# Side-chain swaps in a nanobody against a DUF3892 protein

The target was a DUF3892 domain-containing protein from Caldimonas: MKEYEITCVTLAEGGTGHEHITHIGNLRGKWQLDLDTAISRIHQQLELFYTVDRHTGEHQYLRIVREEGKRPHLRVRAGGRWKDTLLELPPCNEHCALL

The starting nanobody, numbered sequentially along its chain, was: QVQLVESGGGLVQAGGSLRLSCAVSGRTSDIYVVGWFRQAPGKEREFVAGIYWAYDATYVADSAKGRFTISRDNAKNSVYLQMDSLKPEDTALYYCAASVRGLNKARRRASLYDYWGQGTQVTVSS

Modelled complex:
């Protein structure tokens, strides 16, 4: 099972919350995935995605969130808590190839 | 506590270049984003460029794309704004600012930055 670091996310125009993330990616790796593809790969147990805590070096994994009235989306969960880490990442850019 | 000190402003003719410096001191390990903002008389502060401290990520406002480049020197804890092909419309007081939180789209919103320098004046004559 492959694990990939996420260092960027793209938000939909006009959106600011986790449910508005449209892509996750890696700036150094120059790739990005659309949200539905990323969710499908996690659900099928093919791939895992994580962020790295800048103080501890801990890998903190993305989990699928299913809330009533919202589309499925991703958030970081670590230490038994949902975190806002993805919303603190820079946007992905034009150099990130869609995979 | 973080302190920011800008330098490098001045008077330049249109088409010229300037390099602004932002010296960052104090608890620099707390910084996620450094941004450059500018304010022309009678206008609100506007985002010019930003750099994420932990990532290889820089962003430049549309009005400055292709002309301005932001960079940093980790050894000196300094952030630079290289300003080429300057226009009279670039005349403004330029500020550097630092946020201790990560910002995505919000990197353009001055109110979300925690620390500010005093500013350095850039004047571009025709």
């Amino acid at each position: 099972m492959k694990e990939y670091e996420i260092t960027c996310v793209t938000l939909a125009e006009g959106g600011t919350g986790h449910e508005h993330i449209t892509h996750i990616g890696n700036l150094r790796g120059k790739w990005q995935l659309d949200l539905d593809t990323a969710i499908s790969r996690i659900h099928q147990q093919l791939e895992l995605f994580y962020t790295v805590d800048r103080h501890t070096g801990e890998h903190q994994y993305l989990r699928i969130v299913r809330e009533e009235g919202k589309r499925p989306h991703l958030r970081v969960r670590a230490g038994g808590r949902w975190k806002d880490t993805l919303l603190e990442l820079p946007p992905c850019n034009e150099h990130c190839a869609l995979l | 506590q973080v302190q920011l000190v800008e330098s490098g402003g001045g008077l330049v003719q249109a088409g010229g270049s300037l390099r602004l410096s932002c010296a960052v001191s104090g608890r620099t390990s707390d910084i996620y984003v450094v941004g450059w903002f500018r304010q022309a008389p009678g206008k609100e502060r506007e985002f010019v460029a930003g750099i994420y401290w932990a990532y290889d990520a820089t962003y430049v406002a549309d009005s400055a794309k292709g002309r301005f480049t932001i960079s940093r020197d980790n050894a000196k804890n300094s952030v630079y704004l290289q300003m080429d092909s300057l226009k009279p419309e670039d005349t403004a007081l330029y500020y550097c600012a630092a946020s201790v939180r990560g910002l995505n789209k919000a990197r353009r919103r001055a109110s979300l930055y925690d620390y500010w320098g005093q500013g350095t004046q850039v004047t571009v004559s025709s």

All structures and binding outcomes were computational predictions, and none was measured.

## 1. Y59I

Y59I, in CDR2, made the modelled interaction much weaker, and the starting design remained the incumbent. Binder Tyr59 had rested against target Pro90 and Pro91 and hydrogen-bonded to the Pro91 backbone. The variant could not be placed reliably, perhaps because isoleucine offers neither a flat ring nor a hydroxyl.

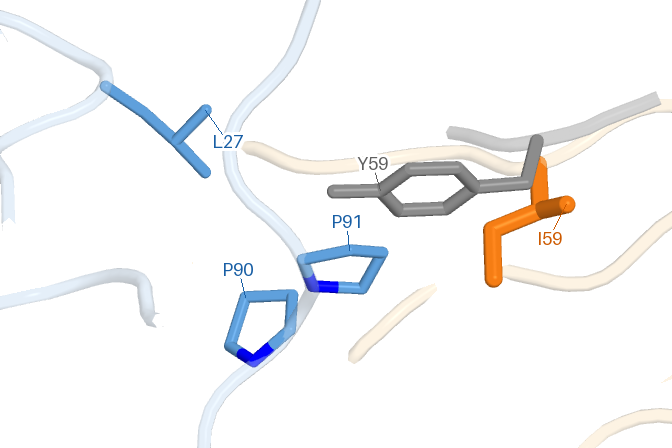
Y59I near target Leu27, Pro90 and Pro91, with the old side chain gray, the new one orange and target residues blue. These views use one predicted model apiece and draw its polar contacts as dashes; the description keeps to bonds found in a majority of the models.

## 2. Y32I and A54Q

Y32I in CDR1 and A54Q in CDR2 left predicted binding essentially unchanged and were not kept. Ile32 retained the tyrosine's contact with target Arg54 and added Glu88, while Gln54 also reached Arg54. Binder Tyr52 gained target Leu89, but Tyr59 lost its hold on the prolines, so gains and losses may have cancelled.

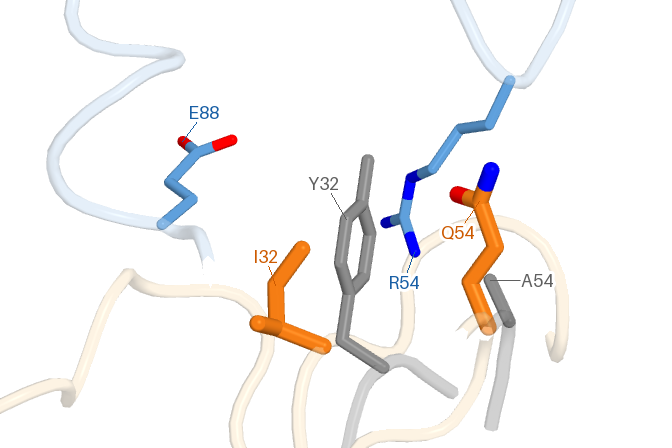
Y32I and A54Q with target Arg54 and Glu88.

## 3. A54Q, Y55F and R107Y

Together, A54Q, Y55F and R107Y were expected to help, and this variant became the incumbent. In CDR3, Tyr107 lay against target Pro91, which arginine had only grazed. Phe55 preserved the CDR2 contacts with target Thr7, Leu89 and Pro90, Gln54 made little contact, and binder Lys105 gained a hydrogen bond to the target Gly15 backbone. Aromatic rings pair well with proline, but no swap could be credited individually.

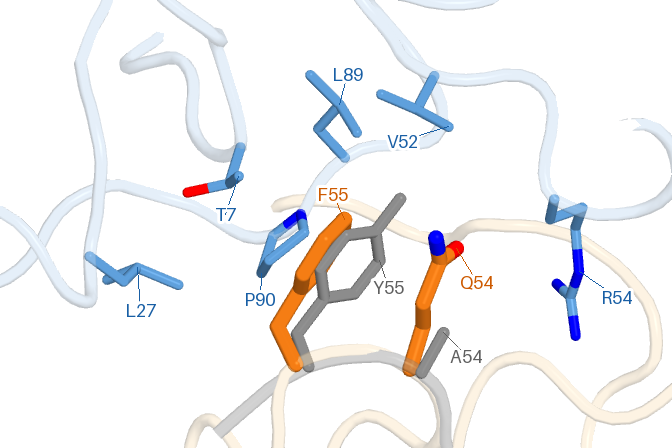
Y55F and A54Q with target Thr7, Val52, Arg54, Leu89 and Pro90.

## 4. Y52D and F55I

With Y52D and F55I, the nanobody was far less likely to bind, by the model, and both were discarded. The two CDR2 rings had covered target Pro90, and no dependable complex emerged without them. A carboxylate beside this nonpolar patch was plausibly costly, although its effect was not isolated.

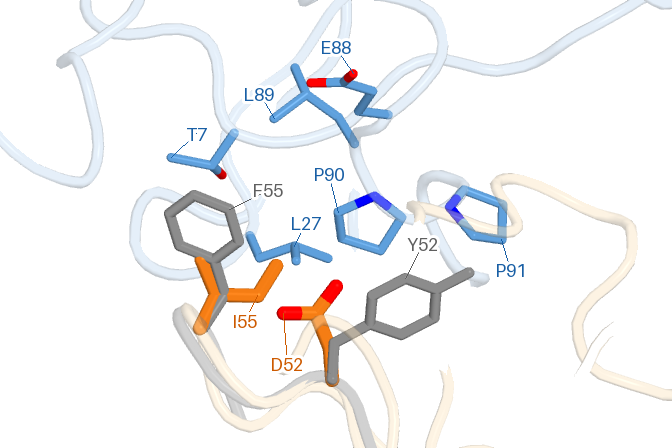
F55I and Y52D, overlaid on the earlier pose, near target Thr7, Leu89 and Pro90.

## 5. G102D

G102D was expected to hurt severely and was dropped. Gly102, in CDR3, had only brushed target Leu87 and Glu88, and the variant had no reliable placement. Aspartate may have been repelled by Glu88, or the loop may have needed glycine's small size and flexibility.

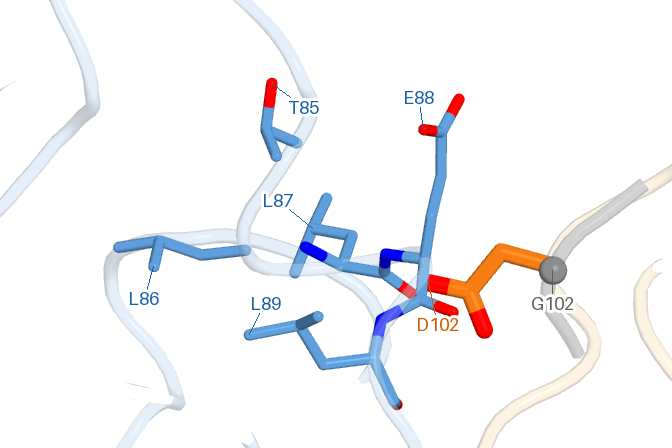
G102D, overlaid on the earlier pose, near target Leu87 and Glu88.

## 6. I31R, Y32L and F55Y

After I31R, Y32L and F55Y, the modelled interaction became much weaker, so the incumbent stood. In CDR1, Arg31 formed a salt bridge with target Glu88 but sat against the similarly charged Arg54, and Leu32 made no lasting contact. Hydrogen bonds from binder Ser29 to target Arg54 and from Lys105 to target Gly15 disappeared. Since Tyr55 kept the phenylalanine's contacts, disruption of CDR1 seemed the likelier cause.

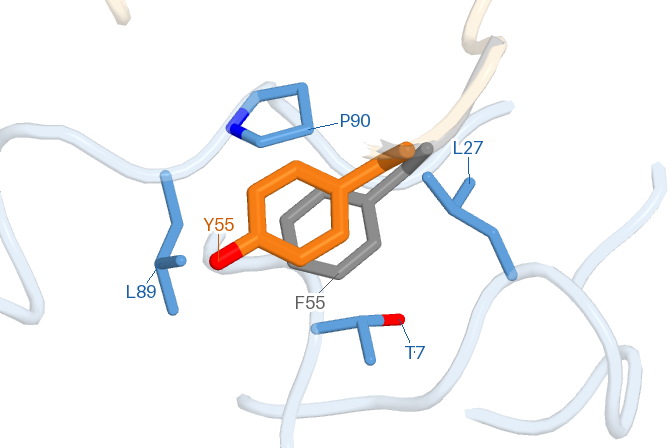
F55Y with target Thr7, Leu27, Leu89 and Pro90.

## 7. Y32I and L103N

Y32I with L103N strengthened the modelled interaction, and both were carried forward. Ile32 kept target Glu88 but released Arg54, while Asn103 in CDR3 only skimmed target Thr16 and Leu87. The benefit may have been indirect: binder Asn104 gained hydrogen bonds to the target backbone at Leu87 and Pro90, as did Gln54 at Val52. Meanwhile, binder Lys105 lost its bonds to target Ala12 and Gly15, and Phe55 left target Leu89.

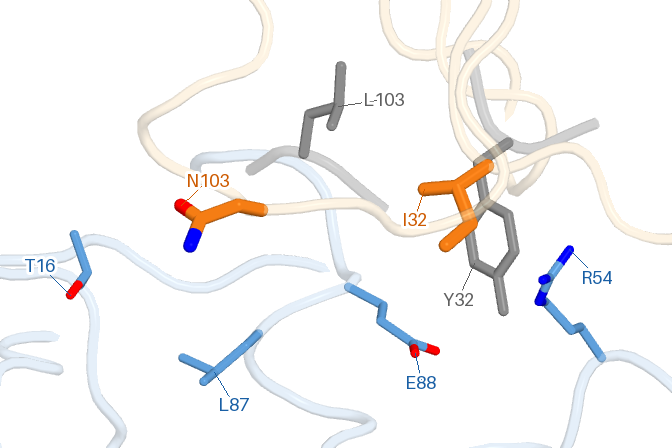
Y32I and L103N with target Thr16, Arg54, Leu87 and Glu88.

## 8. I31E, Y52G and F55G

I31E, Y52G and F55G made binding far less likely, by the model, and were rejected. No trustworthy arrangement was found. The glycines removed rings that had covered target Thr7, Pro90 and Pro91, a loss that probably outweighed any attraction between binder Glu31 and target Arg54.

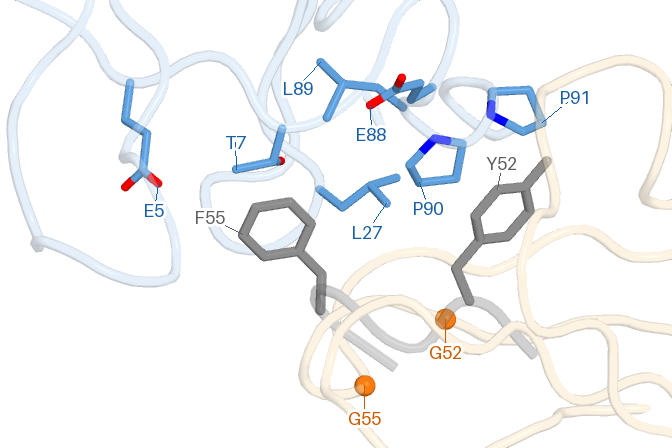
F55G and Y52G with target Thr7, Pro90 and Pro91.

## 9. F55Y, N104H and Y107R

The combination of F55Y, N104H and Y107R was expected to hurt greatly and was not retained. His104 still bonded to the target backbone at Leu89, but no longer at Val9, Leu87 or Pro90, suggesting that the compact asparagine fitted better. Arg107 scarcely reached target Pro91, and hydrogen bonds to target Arg54 and Val52 were also lost, although Tyr55 touched Leu89.

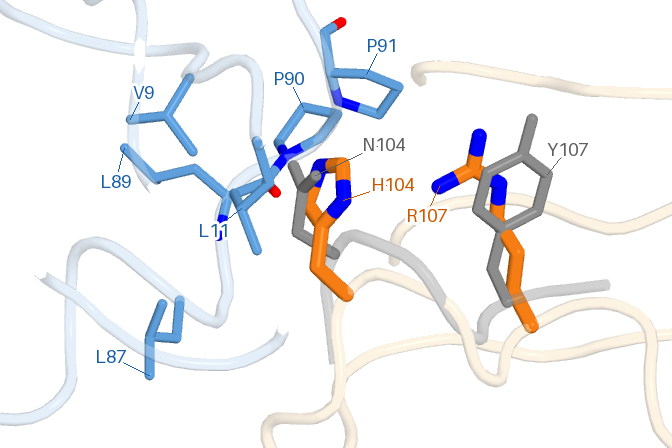
N104H and Y107R with target Val9, Leu11, Leu89 and Pro91.

## 10. D30R, Y52T and Y59H

D30R, Y52T and Y59H sharply weakened the modelled interaction, leaving the incumbent in place. The variant's position was too uncertain to assign contacts. The swaps shrank both tyrosines at target Pro90 and Pro91 and put a positive charge where binder Asp30 had bonded to target Arg54; either change could have contributed.

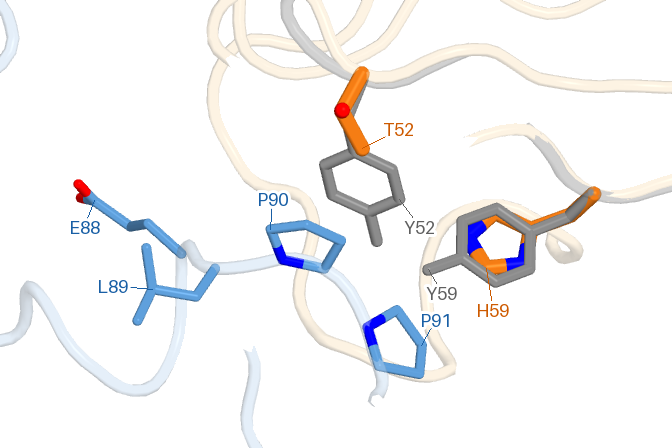
Y52T and Y59H, overlaid on the earlier pose, near target Pro90 and Pro91.

## 11. S29L, D30W and I31W

A variant carrying S29L, D30W and I31W was much less likely to bind, by the model, and was set aside. Each original residue had bonded to target Arg54 through its backbone, but only Trp31 still did. Binder Ile32 also lost target Glu88, and Tyr52 lost target Pro91. The added bulk probably disturbed the seating of CDR1.

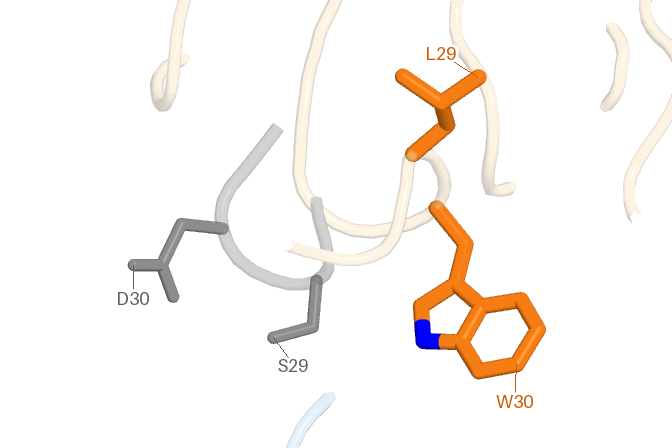
D30W and S29L, with the old binder overlaid on the new pose and no target residue near enough to draw.

## 12. K105P

K105P was expected to help and entered the incumbent. Proline maintained the lysine's contact with target Leu11, and nearby Asn103 gained a main-chain hydrogen bond with target Leu87, although binder Gln54 lost its bond to target Val52. Because proline restricts the backbone, it may have held CDR3 in a shape suited to the target.

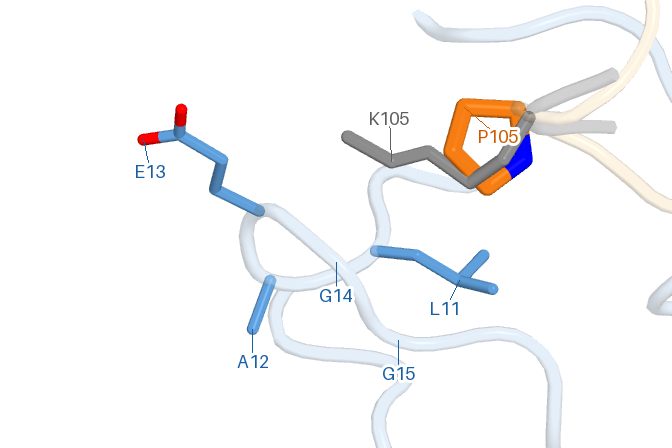
K105P beside target Leu11 through Gly15.

## 13. F55T, Y59F and R101Y

With F55T, Y59F and R101Y, the modelled interaction became far weaker, and none was kept. They removed the ring facing target Thr7 and Pro90, the hydroxyl near Pro91, and a CDR3 charge at the edge of Glu88. Without a credible complex, these losses could not be weighed separately.

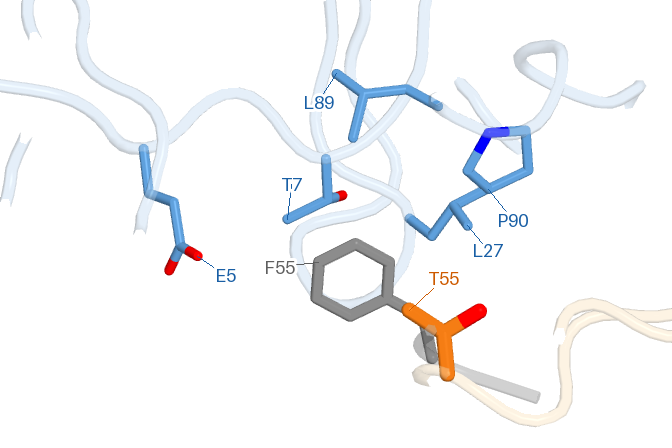
F55T, overlaid on the earlier pose, near target Thr7 and Pro90.

## 14. F55T, Y59R and P105Y

F55T, Y59R and P105Y were expected to hurt badly, and the incumbent was retained. The variant found no convincing position on the target. Polar side chains had replaced rings at target Pro90, and any loop restraint from binder Pro105 was gone, so several causes were plausible.

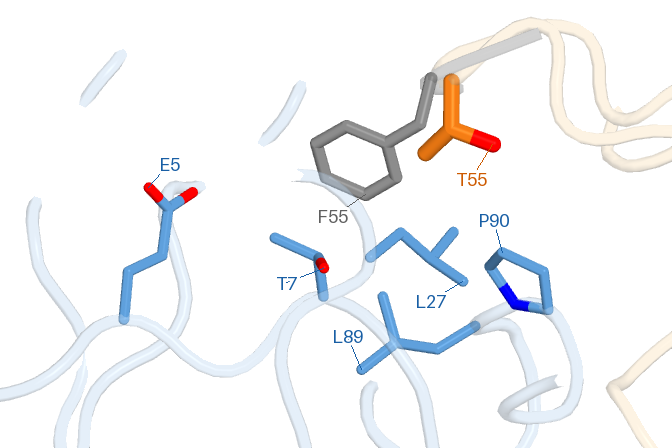
F55T, overlaid on the earlier pose, with target Thr7, Leu27 and Pro90.

## 15. F55L

F55L alone made binding much less likely, by the model, and was discarded. Leucine still touched target Thr7 and Pro90, so local contacts did not explain the size of the drop. Hydrogen bonds from binder Ile31 to target Arg54 and from Asn103 to target Leu87 vanished, suggesting that the ring helped seat the other loops.

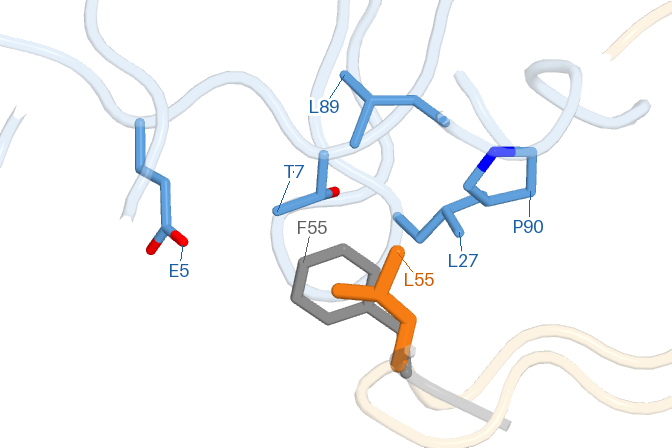
F55L with target Thr7, Leu89 and Pro90.

## 16. Y52L and Y107I

Y52L and Y107I greatly weakened the modelled interaction and were not adopted. Leu52 touched only Pro90 of the target's Leu89–Pro91 stretch, while Ile107 kept Pro91. The nanobody shifted, gaining contacts with target Leu27 and Asn93 as CDR1 lost contacts with Arg54 and Glu88. Nonpolar character alone apparently could not stand in for the pair of tyrosines.

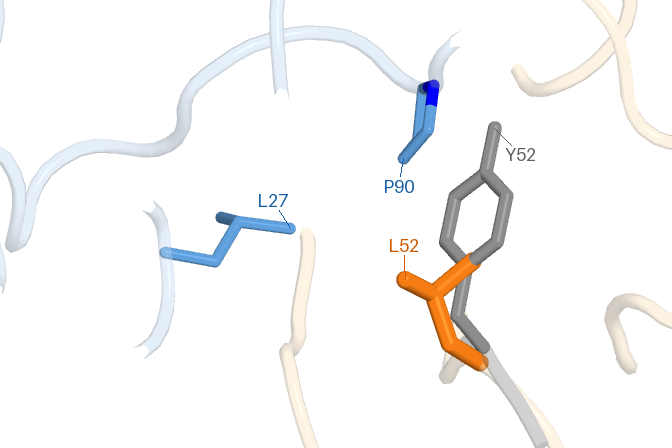
Y52L near target Leu27 and Pro90, with the old binder overlaid on the new pose.

## 17. Y59I

Y59I, now made in the current incumbent, was expected to hurt and was rejected. Ile59 touched target Pro91 but lost Pro90 and the hydrogen bond, and binder Asn103 lost its bond with target Leu87. The penalty was milder than in step 1, perhaps because the remaining interface now held the nanobody in place.

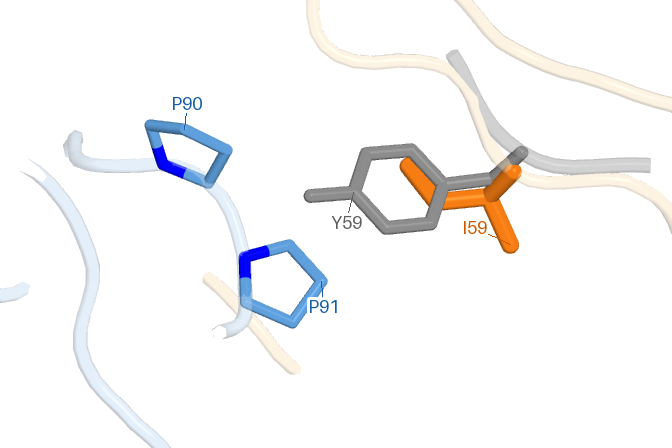
Y59I with target Pro90 and Pro91.

## 18. I32A, Y52H and Y59F

I32A, Y52H and Y59F left the nanobody far less likely to bind, by the model, and were dropped. Ala32 no longer reached target Glu88, His52 touched only Pro90, and Phe59 covered both prolines without the hydrogen bond. Binder Ser29 and Asn103 also lost backbone bonds, which new contacts from Phe55 and Val100 apparently did not offset.

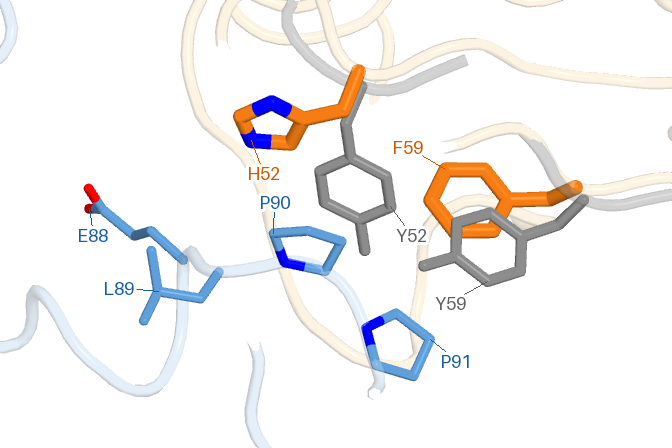
Y52H and Y59F with target Glu88 through Pro91.

## Final design and predicted preferences

The best design came from step 12 and carried Y32I, A54Q, Y55F, L103N, K105P and R107Y. Its modelled interaction was far stronger than that of the starting nanobody, and its interface was predicted with confidence.

Its sequence was: QVQLVESGGGLVQAGGSLRLSCAVSGRTSDIIVVGWFRQAPGKEREFVAGIYWQFDATYVADSAKGRFTISRDNAKNSVYLQMDSLKPEDTALYYCAASVRGNNPAYRRASLYDYWGQGTQVTVSS

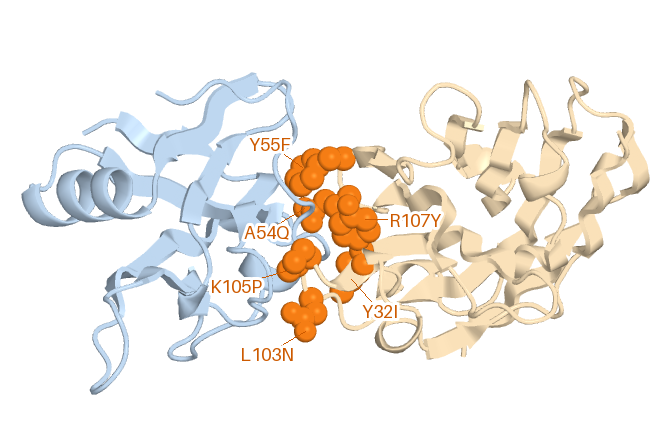
The final complex, with the target pale blue, the binder pale orange and side chains changed from the start as orange spheres.

The predictions favored aromatic binder residues around target Leu89, Pro90 and Pro91, namely Tyr52, Phe55, Tyr59 and Tyr107. Single swaps supported this at positions 55 and 59, whereas the evidence for 52 and 107 came from combinations. In CDR3, they favored glycine at 102, small amides at 103 and 104 where the loop bonded to the target backbone, and proline at 105 against target Leu11. In CDR1, the preferred design kept Ser29, Asp30 and Ile31 presenting their backbone to target Arg54, with Ile32 against Glu88.

The changes to avoid, by the model, were smaller or aliphatic replacements for the CDR2 rings and aspartate at 102. On the weaker evidence of combined swaps, the same applied to histidine at 104 and to extra bulk or positive charge in CDR1 beside target Arg54.